Editing a minibinder against [ribosomal protein bS18]-alanine N-acetyltransferase

The target is [ribosomal protein bS18]-alanine N-acetyltransferase from Oceanospirillales.

Target sequence: MPIRLMQEEDLAAVMINENAAYDFPWSSSIMASNQKRHYCVVFEAAADSENAGEVLGHAILSTVVDEASVLNIAVSPKAQRQRVGYQLMDDILQYAGSRNCIEVFLEVRESNRPAFTMYHQFGFNEVGVRNNYYPSHQGRENAILLACYL

Starting binder sequence: RSREDKIAELREYFRDFLSEVQSDREKSGSPDDTSPSFSDDPNGASSFLAPYYFEFAQAFRLFRRFGFDLDGVDFSDLSDEDLAELLLEVLRQ

The predicted pose of the binder on its target:
């Protein structure tokens, strides 16, 4: 049971994870706004682990009508090889199904190869490209729009 | 659920979204806002709405699916103000 609903009291720890996971993270204001508006979960480290009580990952899912969107999903660099991203994705897809969603969308940096592997295993396929969407050290990078049917 | 009920849900959801975007815009003008400004990109991308662009794209995809008029609009070059204005125009239909 490492995945639980994100509470307002988690926001400081979530922002530590967000800043560790991304070169270009969301602001704390945007995270707080999303925590109030959407389905938000954290992956909390096991009580008997080295990182007990830490937020090792978080995910944010919006739903409207029969669509869901993964607005943010972040895994702590210190939680590599623990399948945190897979567990978060599984949780939010189950939630989307419980909301009668039939299709789930996400966007990902074109260069993020490990994320593509995970998304393909969940049945996501490319449905579009958004040119120069993400900031990068060399200017801007394309976003790939992926979708899966539930 | 009827098509009309689904459209009503879309309108309510994206009206609430626009309200939250406006609220965040007002907060980002305060001294306490530490959000980074996004850059001088030659493509004219606005830094404030960049975190919301995915949700704008979702809105336009859904409203187009439900028959709202969006033909001939290229969303990739719209400024923050233009994206919000376009969504307001869609909500008026």
């Amino acid at each position: 049971m490492p995945i639980r609903l994100m509470q307002e009291e988690d926001l400081a720890a979530v922002m530590i994870n967000e800043n560790a996971a991304y070169d270009f993270p969301w602001s704390s204001s945007i995270m707080a706004s999303n925590q109030k508006r959407h389905y938000c979960v954290v992956f909390e480290a096991a009580a008997d682990s080295e990182n007990a009580g830490e937020v090792l990952g978080h995910a944010i899912l919006s739903t409207v009508v029969d669509e869901a969107s993964v607005l943010n999903i972040a895994v702590s660099p210190k939680a590599q090889r623990q399948r945190v991203g897979y567990q978060l994705m599984d949780d939010i897809l189950q939630y989307a199904g419980s909301r009668n969603c039939i299709e789930v969308f996400l966007e990902v940096r074109e260069s993020n190869r490990p994320a593509f592997t995970m998304y393909h295993q969940f049945g996501f396929n490319e449905v579009g490209v958004r040119n120069n969407y993400y900031p990068s050290h060399q200017g801007r990078e394309n976003a790939i729009l992926l979708a899966c049917y539930l | 659920r009827s098509r009309e009920d689904k459209i009503a849900e879309l309108r309510e959801y994206f009206r609430d979204f626009l309200s939250e975007v406006q609220s965040d815009r007002e907060k980002s003008g305060s001294p306490d806002d530490t959000s980074p400004s996004f850059s001088d990109d030659p493509n004219g991308a606005s830094s404030f709405l960049a975190p919301y662009y995915f949700e704008f794209a979702q809105a336009f995809r859904l409203f187009r699916r439900f028959g709202f008029d969006l033909d001939g609009v290229d969303f990739s070059d719209l400024s923050d103000e233009d994206l919000a204005e376009l969504l307001l125009e869609v909500l008026r239909q």

All structures here are computed, and every binding outcome is inferred from them rather than measured.

Trial 1. Against the target, the Phe17Tyr/Phe54Glu/Arg65Ile variant is predicted to perform far worse than the baseline, meaning the best design so far, here the starting binder. In the binder's helix 2, Phe54 rests against target Ser69, Leu71, Phe105, Leu106 and Glu107, while Arg65 forms salt bridges to target Asp66 and Glu67. The variant cannot be placed reliably. Putting a carboxylate in a partly hydrophobic site beside another glutamate is plausibly costly, as is removing the positive charge. The edits are dropped.

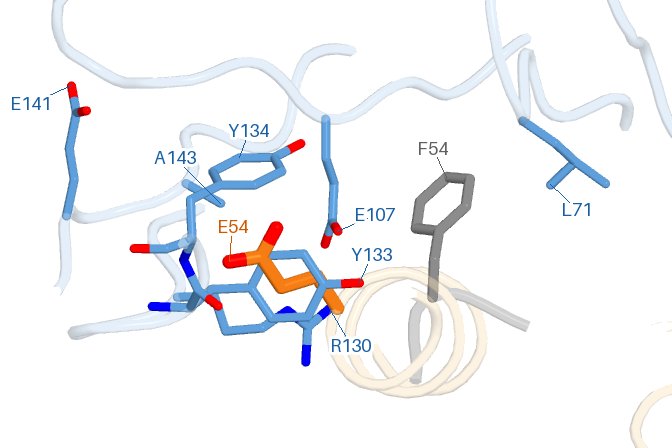
Phe54Glu overlaid on the baseline pose, with the old side chain gray, the new one orange and target residues, including Leu71, Glu107 and Tyr133, blue. The close-ups each come from a single predicted structure, whose polar contacts are dashed; the description keeps to bonds found in a majority of the models.

Trial 2. Glu9Leu/Leu62Arg is expected to make the binder far less potent than the baseline. Binder Glu9, in helix 1, hydrogen-bonds to the backbone of target Val65, which a leucine side chain cannot do. Binder Leu62, in helix 2, lies against target Glu67. Arginine might seem a good partner for that acid, but no dependable complex emerges to show such a pairing. Neither edit is kept.

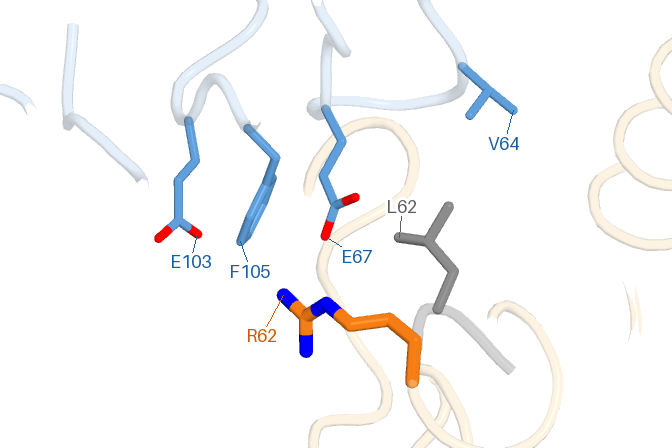
Leu62Arg overlaid on the baseline pose, near target Val64, Glu67, Glu103 and Phe105.

Trial 3. Ala45Gly/Tyr53Phe/Leu62Phe leaves predicted potency about the same. Binder position 45 only grazes the target either way. Without its hydroxyl, binder residue 53 loses a hydrogen bond to target Arg130, while the larger binder Phe62 reaches target Val64 and Val65 as well as Glu67. The pose shifts, and binder Phe54 loses some packing. Gains and losses may cancel, and the baseline stays.

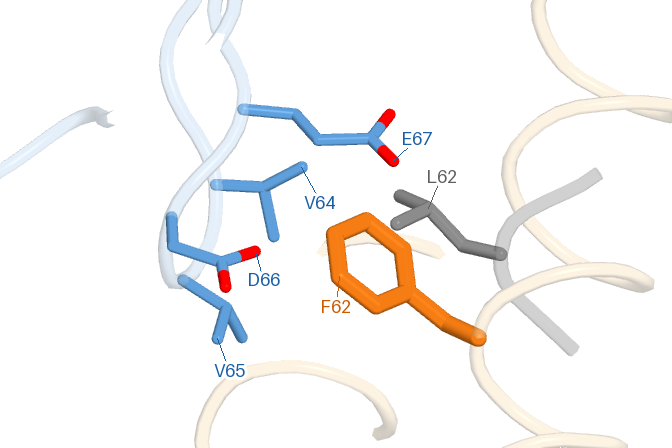
Leu62Phe beside target Val64, Val65, Asp66 and Glu67.

Trial 4. Following Phe17Val/Glu55Met, predicted binding is greatly reduced. Binder Phe17, in helix 1, only brushes target Arg37, and binder Glu55, in helix 2, lightly touches target Arg37, His38 and Leu71. Such faint contacts do not explain why the variant has no convincing placement. Valine's modest helix propensity or the loss of a negative charge near arginine could contribute. Both edits are discarded.

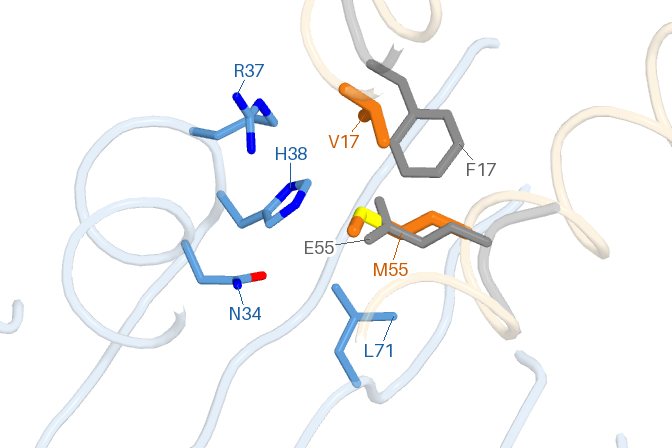
Glu55Met and Phe17Val with target Asn34, Arg37, His38 and Leu71.

Trial 5. The Glu9Val/Ala50Leu/Arg65Asn variant is predicted to perform worse than the baseline. Binder position 50, in helix 2, trades a backbone hydrogen bond to target Tyr133 for packing against target Pro135. Binder Val9 hardly reaches target Val65, and the short, neutral Asn65 gives up the salt bridges to target Asp66 and Glu67. The lost polar contacts probably outweigh the gains, and the edits are not retained.

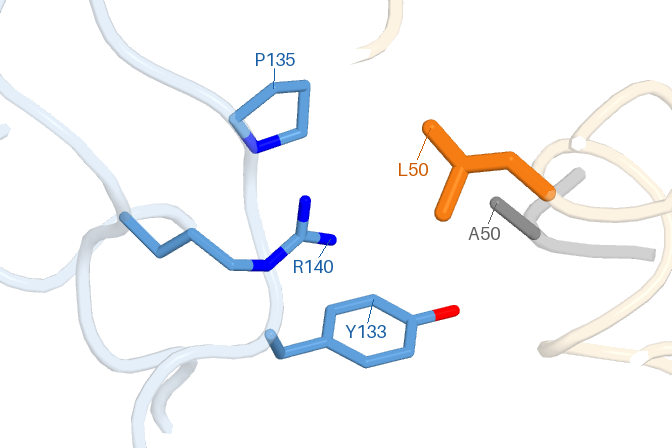
Ala50Leu near target Tyr133, Pro135 and Arg140.

Trial 6. Phe17Gln/Ala50Val is expected to render the binder less potent than the baseline. Binder Gln17 gains a hydrogen bond to target Arg37, but Val50 loses the backbone bond to target Tyr133, and binder Tyr53 stops packing against target Arg130. A beta-branched side chain may sit poorly in this part of helix 2, though the two edits cannot be separated. The starting design stays.

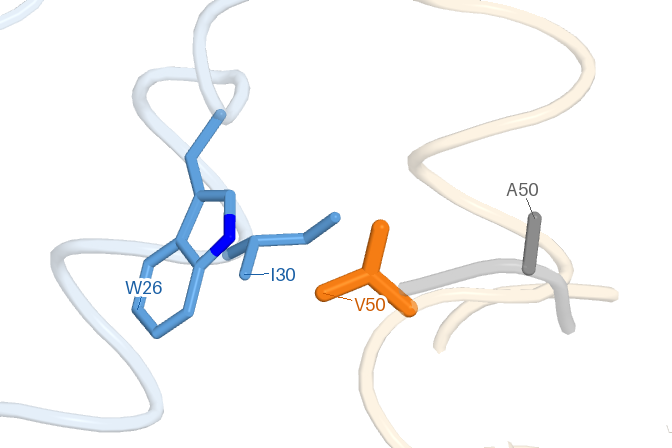
Ala50Val with target Trp26 and Ile30.

Trial 7. Asp16Ser/Asp24Gln/Arg65Lys makes the binder more potent in the prediction. In helix 1, binder Asp24 scarcely meets target Ser29, whereas the longer, neutral glutamine hydrogen-bonds to it. Binder Lys65 preserves the salt bridges to target Asp66 and Glu67, and binder position 16 has no lasting contact before or after. The new hydrogen bond is the most visible explanation, but it is not tested alone. All three edits enter the baseline.

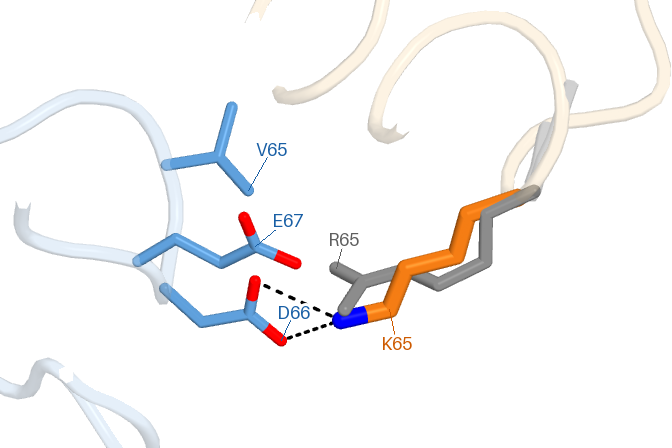
Arg65Lys beside target Val65, Asp66 and Glu67.

Trial 8. Following Phe14Trp/Ser47Tyr/Gln58Leu, modelled binding falls far below the new baseline. Beforehand, binder Phe14 in helix 1 leans on target Val64. In the binder's helix 2, Ser47 has no regular partner and Gln58 hydrogen-bonds to target Ser69. Leucine cannot make that bond, and the larger aromatics may be hard to accommodate, but without a trustworthy pose these remain inferences. The edits are dropped.

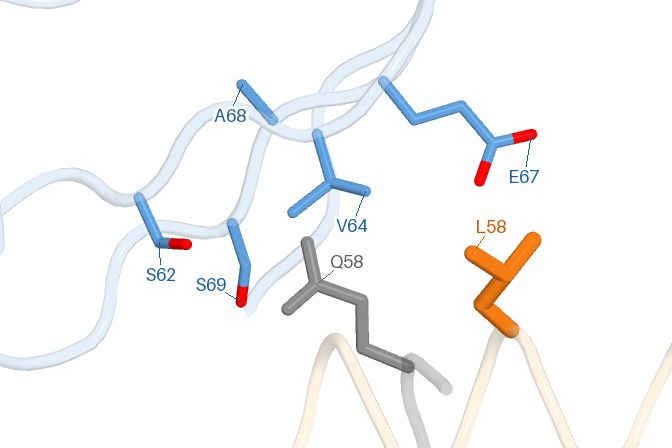
Gln58Leu among target Ser62, Val64, Glu67, Ala68 and Ser69.

Trial 9. Against the target, the Glu9Met/Glu20Pro variant is computed to perform far worse than the baseline. Both binder glutamates tie helix 1 to the target by hydrogen bonds, Glu9 to the backbone of target Val65 and Glu20 to target Ser33. Neither replacement is suited to that role, and proline, lacking a backbone amide hydrogen, probably disrupts the helix. No reliable binding mode is found, and the baseline stands.

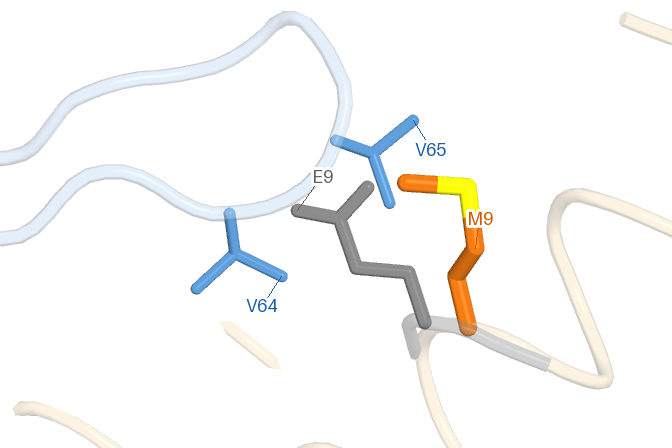
Glu9Met next to target Val64 and Val65.

Trial 10. Lys6Arg/Glu9Asp/Pro51Arg is expected to leave the binder far less potent than the baseline. Binder Arg6 still lies against target Val65, but Asp9 loses hold of it, suggesting that reach matters even when charge is conserved. In helix 2, binder Pro51 sits against target Ile30, whereas the long, charged arginine merely skims target Phe24, Pro25 and Trp26, a largely nonpolar surface. The pose shifts, and nothing is carried forward.

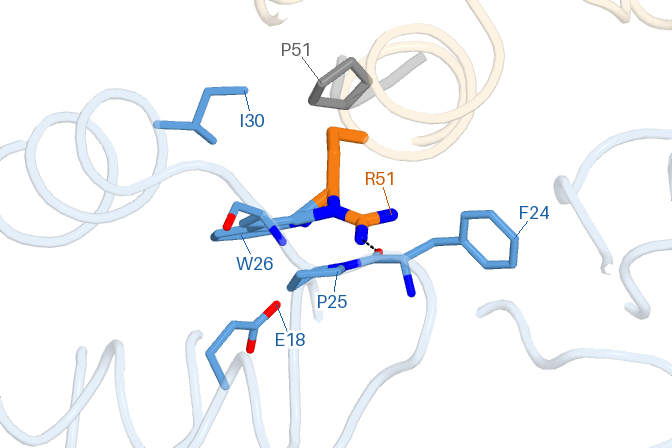
Pro51Arg with target Glu18, Phe24, Pro25, Trp26 and Ile30.

Trial 11. Tyr13Phe/Gln58Met lowers the binder's predicted potency. In helix 1, binder Phe13 keeps tyrosine's contact with target Val64 but loses target His38. Binder Met58 replaces the hydrogen bond to target Ser69 with packing across target Ser62, Val64, Ala68 and Ser69. The binder moves, and its Phe54 parts from target Phe105 and Leu145, so local packing may come at a neighbour's expense. The edits are set aside.

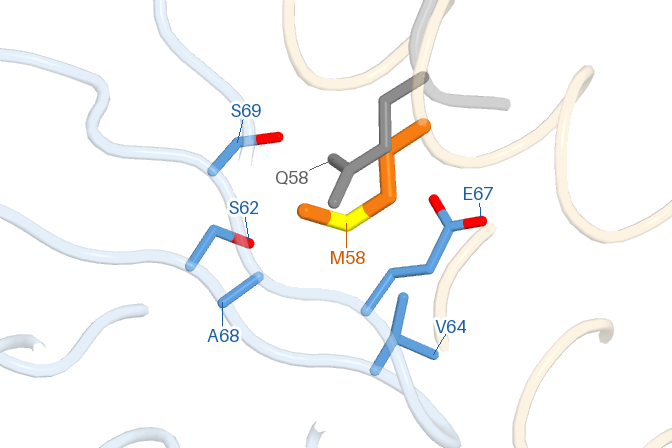
Gln58Met among target Ser62, Val64, Glu67, Ala68 and Ser69.

Trial 12. Following Phe54Tyr/Arg61Leu, computed binding is sharply reduced. Binder Tyr54 hydrogen-bonds to target Tyr134 and the backbone of target Glu107, but in the shifted pose it loses packing with target Ser69, Phe105, Leu106 and Leu145. Further along helix 2, binder Leu61 still touches target Phe105 but cannot keep arginine's salt bridge to target Glu67. The new hydrogen bonds apparently do not repay these losses. The baseline is unchanged.

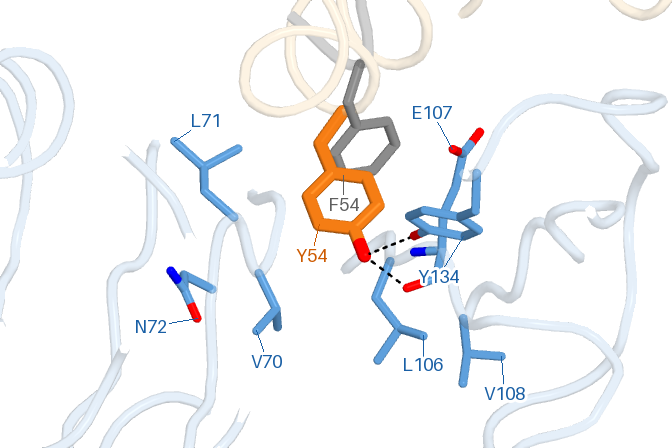
Phe54Tyr with target residues including Leu71, Leu106, Glu107 and Tyr134.

Trial 13. The Phe14Tyr/Phe17Met/Leu62Tyr variant is predicted to perform worse than the baseline. Where binder Leu62 simply rests on target Glu67, tyrosine adds hydrogen bonds to the target backbone at Val64, Asp66 and Glu67. However, the pose changes, binder Lys65 loses its bridge to target Asp66, and binder residue 14 loosens from target Val64. Binder position 17 stays marginal. Fitting the new hydroxyls may displace other contacts, and the edits are dropped.

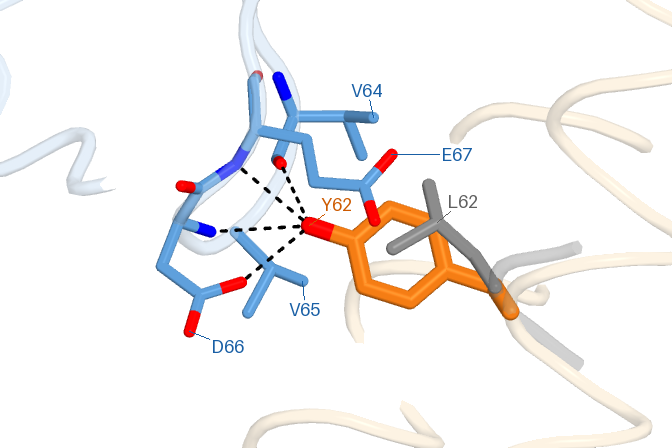
Leu62Tyr beside target Val64, Val65, Asp66 and Glu67.

Trial 14. Glu9Ala/Gln58Thr is expected to render the binder far less potent than the baseline. Each edit shortens a side chain and removes a hydrogen bond: binder Ala9 hardly meets target Val65, and binder Thr58 hardly meets target Ser69. The pose also shifts. Threonine is still polar, but it seems too short to stand in for glutamine. Neither edit is kept.

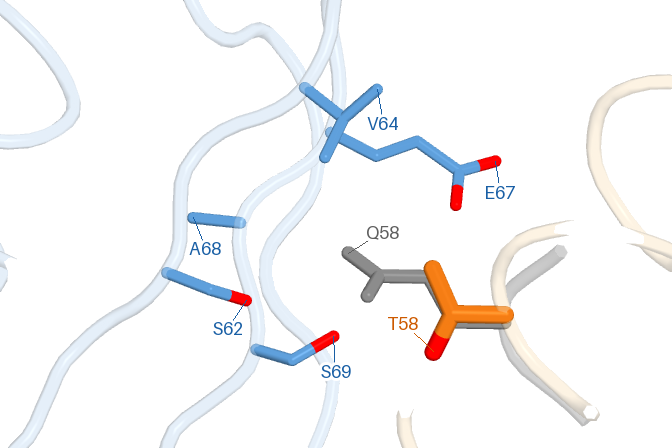
Gln58Thr near target Ser62, Val64, Glu67, Ala68 and Ser69.

Trial 15. Phe17Asn/Asn43Met/Ala50Phe makes the binder less potent in the model. Binder Asn17 gains a hydrogen bond to target Arg37, while binder loop residue 43 loses a faint contact with target Arg140. Binder Ala50 only grazes target Tyr133 in this baseline, and phenylalanine spreads over target Tyr133, Tyr134 and Pro135. Yet binder Tyr53 loses its packing against target Arg130, as in trials 5 and 6, suggesting that bulk at binder position 50 disturbs it. The baseline stays.

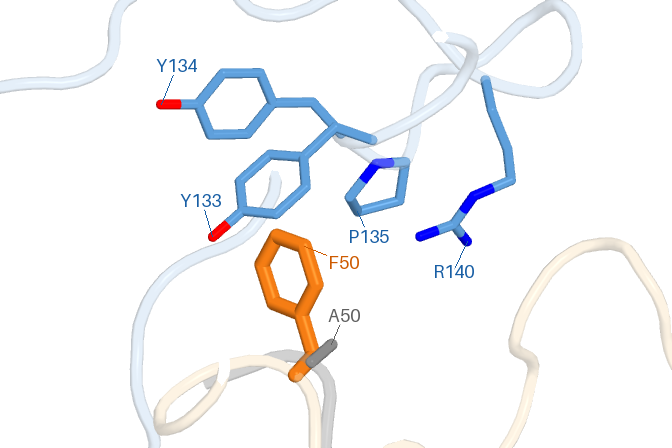
Ala50Phe with target Tyr133, Tyr134, Pro135 and Arg140.

Trial 16. Following Leu10Phe/Glu55Gln/Lys65Phe, predicted binding is much weaker. In helix 1, binder Phe10 fails to reproduce leucine's packing against target Val65. Binder Gln55 stays against target Leu71 but loses the salt bridge that this baseline's glutamate makes to target Arg37. Binder Phe65 forfeits the bridges to target Asp66 and Glu67. A new bridge from binder Lys6 to target Asp66 apparently cannot compensate, and the edits are discarded.

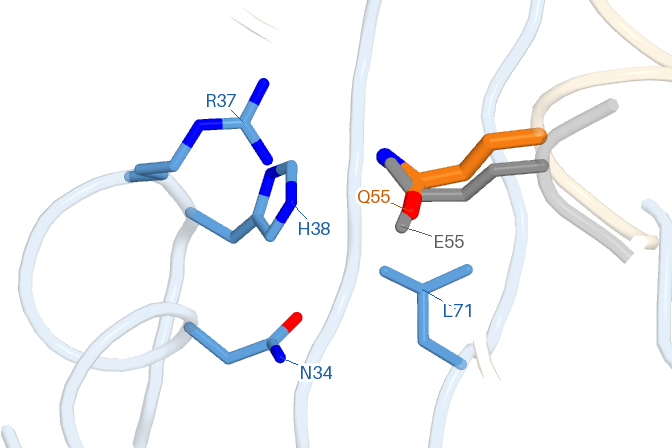
Glu55Gln near target Asn34, Arg37, His38 and Leu71.

Trial 17. Against the target, the Pro51Ala/Glu81Ala variant is predicted to perform better than the baseline. Binder Ala51 keeps proline's contact with target Ile30 and adds target Trp26. As the pose adjusts, binder Tyr13 gains a hydrogen bond to target Ser62, while binder Phe14 leaves target Val64 and binder Glu55 loses its bridge to target Arg37. A small, helix-friendly residue may settle more easily against this nonpolar patch. Binder position 81, in helix 3, makes no stable contact either way, though an indirect effect is possible. Both edits are kept.

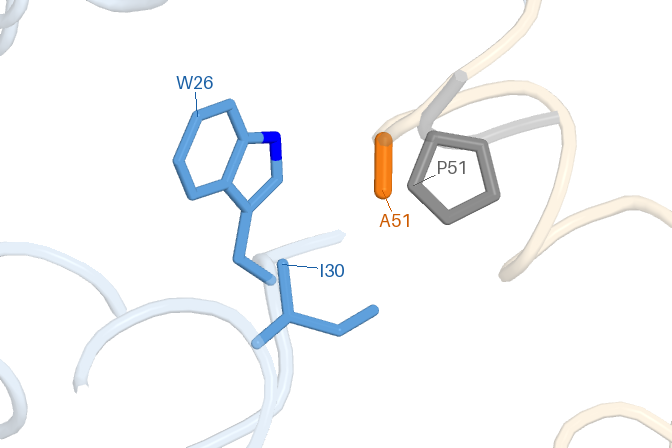
Pro51Ala beside target Trp26 and Ile30.

The best design overall carries Asp16Ser/Asp24Gln/Pro51Ala/Arg65Lys/Glu81Ala. It is predicted to bind far better than the starting design, and its interface is modelled with confidence.

Final binder sequence: RSREDKIAELREYFRSFLSEVQSQREKSGSPDDTSPSFSDDPNGASSFLAAYYFEFAQAFRLFRKFGFDLDGVDFSDLSDADLAELLLEVLRQ

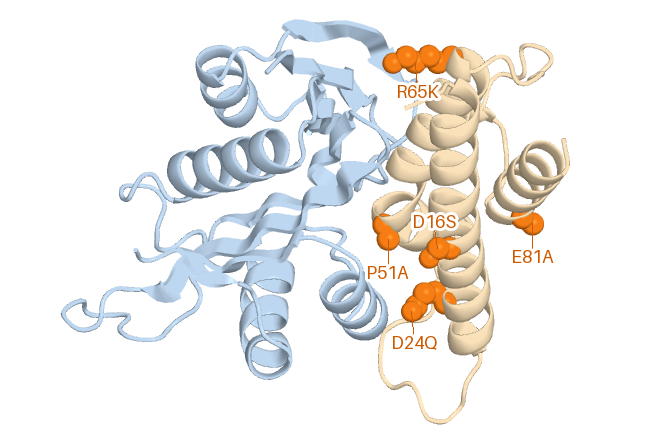
The whole final complex, with the target pale blue, the binder pale orange and the side chains that differ from the start as orange spheres.

Because every trial combines edits, the target's preferences at single positions are inferences. On the binder's helix 1, the predictions favor Lys6, Glu9 and Leu10 around target Val65, with glutamate supplying the length and polarity to bond to its backbone. Further along, they favor side chains that can reach target serines with hydrogen bonds: binder Tyr13 to target Ser62, binder Glu20 to target Ser33 and binder Gln24 to target Ser29.

On the binder's helix 2, they favor phenylalanine at 54, against target Leu71, Phe105, Leu106 and Leu145, and glutamine at 58, bonded to target Ser69. Binder positions 61 and 65 do best with positive charges facing target Glu67, and position 62 suits leucine or possibly phenylalanine. Alanine is favored at binder positions 50 and 51, the latter against target Trp26 and Ile30.

In the binder, the predictions argue against a charge or hydroxyl at 54, shorter or nonpolar side chains at 9 and 58, neutral residues at 61 and 65, bulk at 50, arginine at 51 and proline within helix 1. They favor adding contacts only where the central packing and polar anchors are preserved.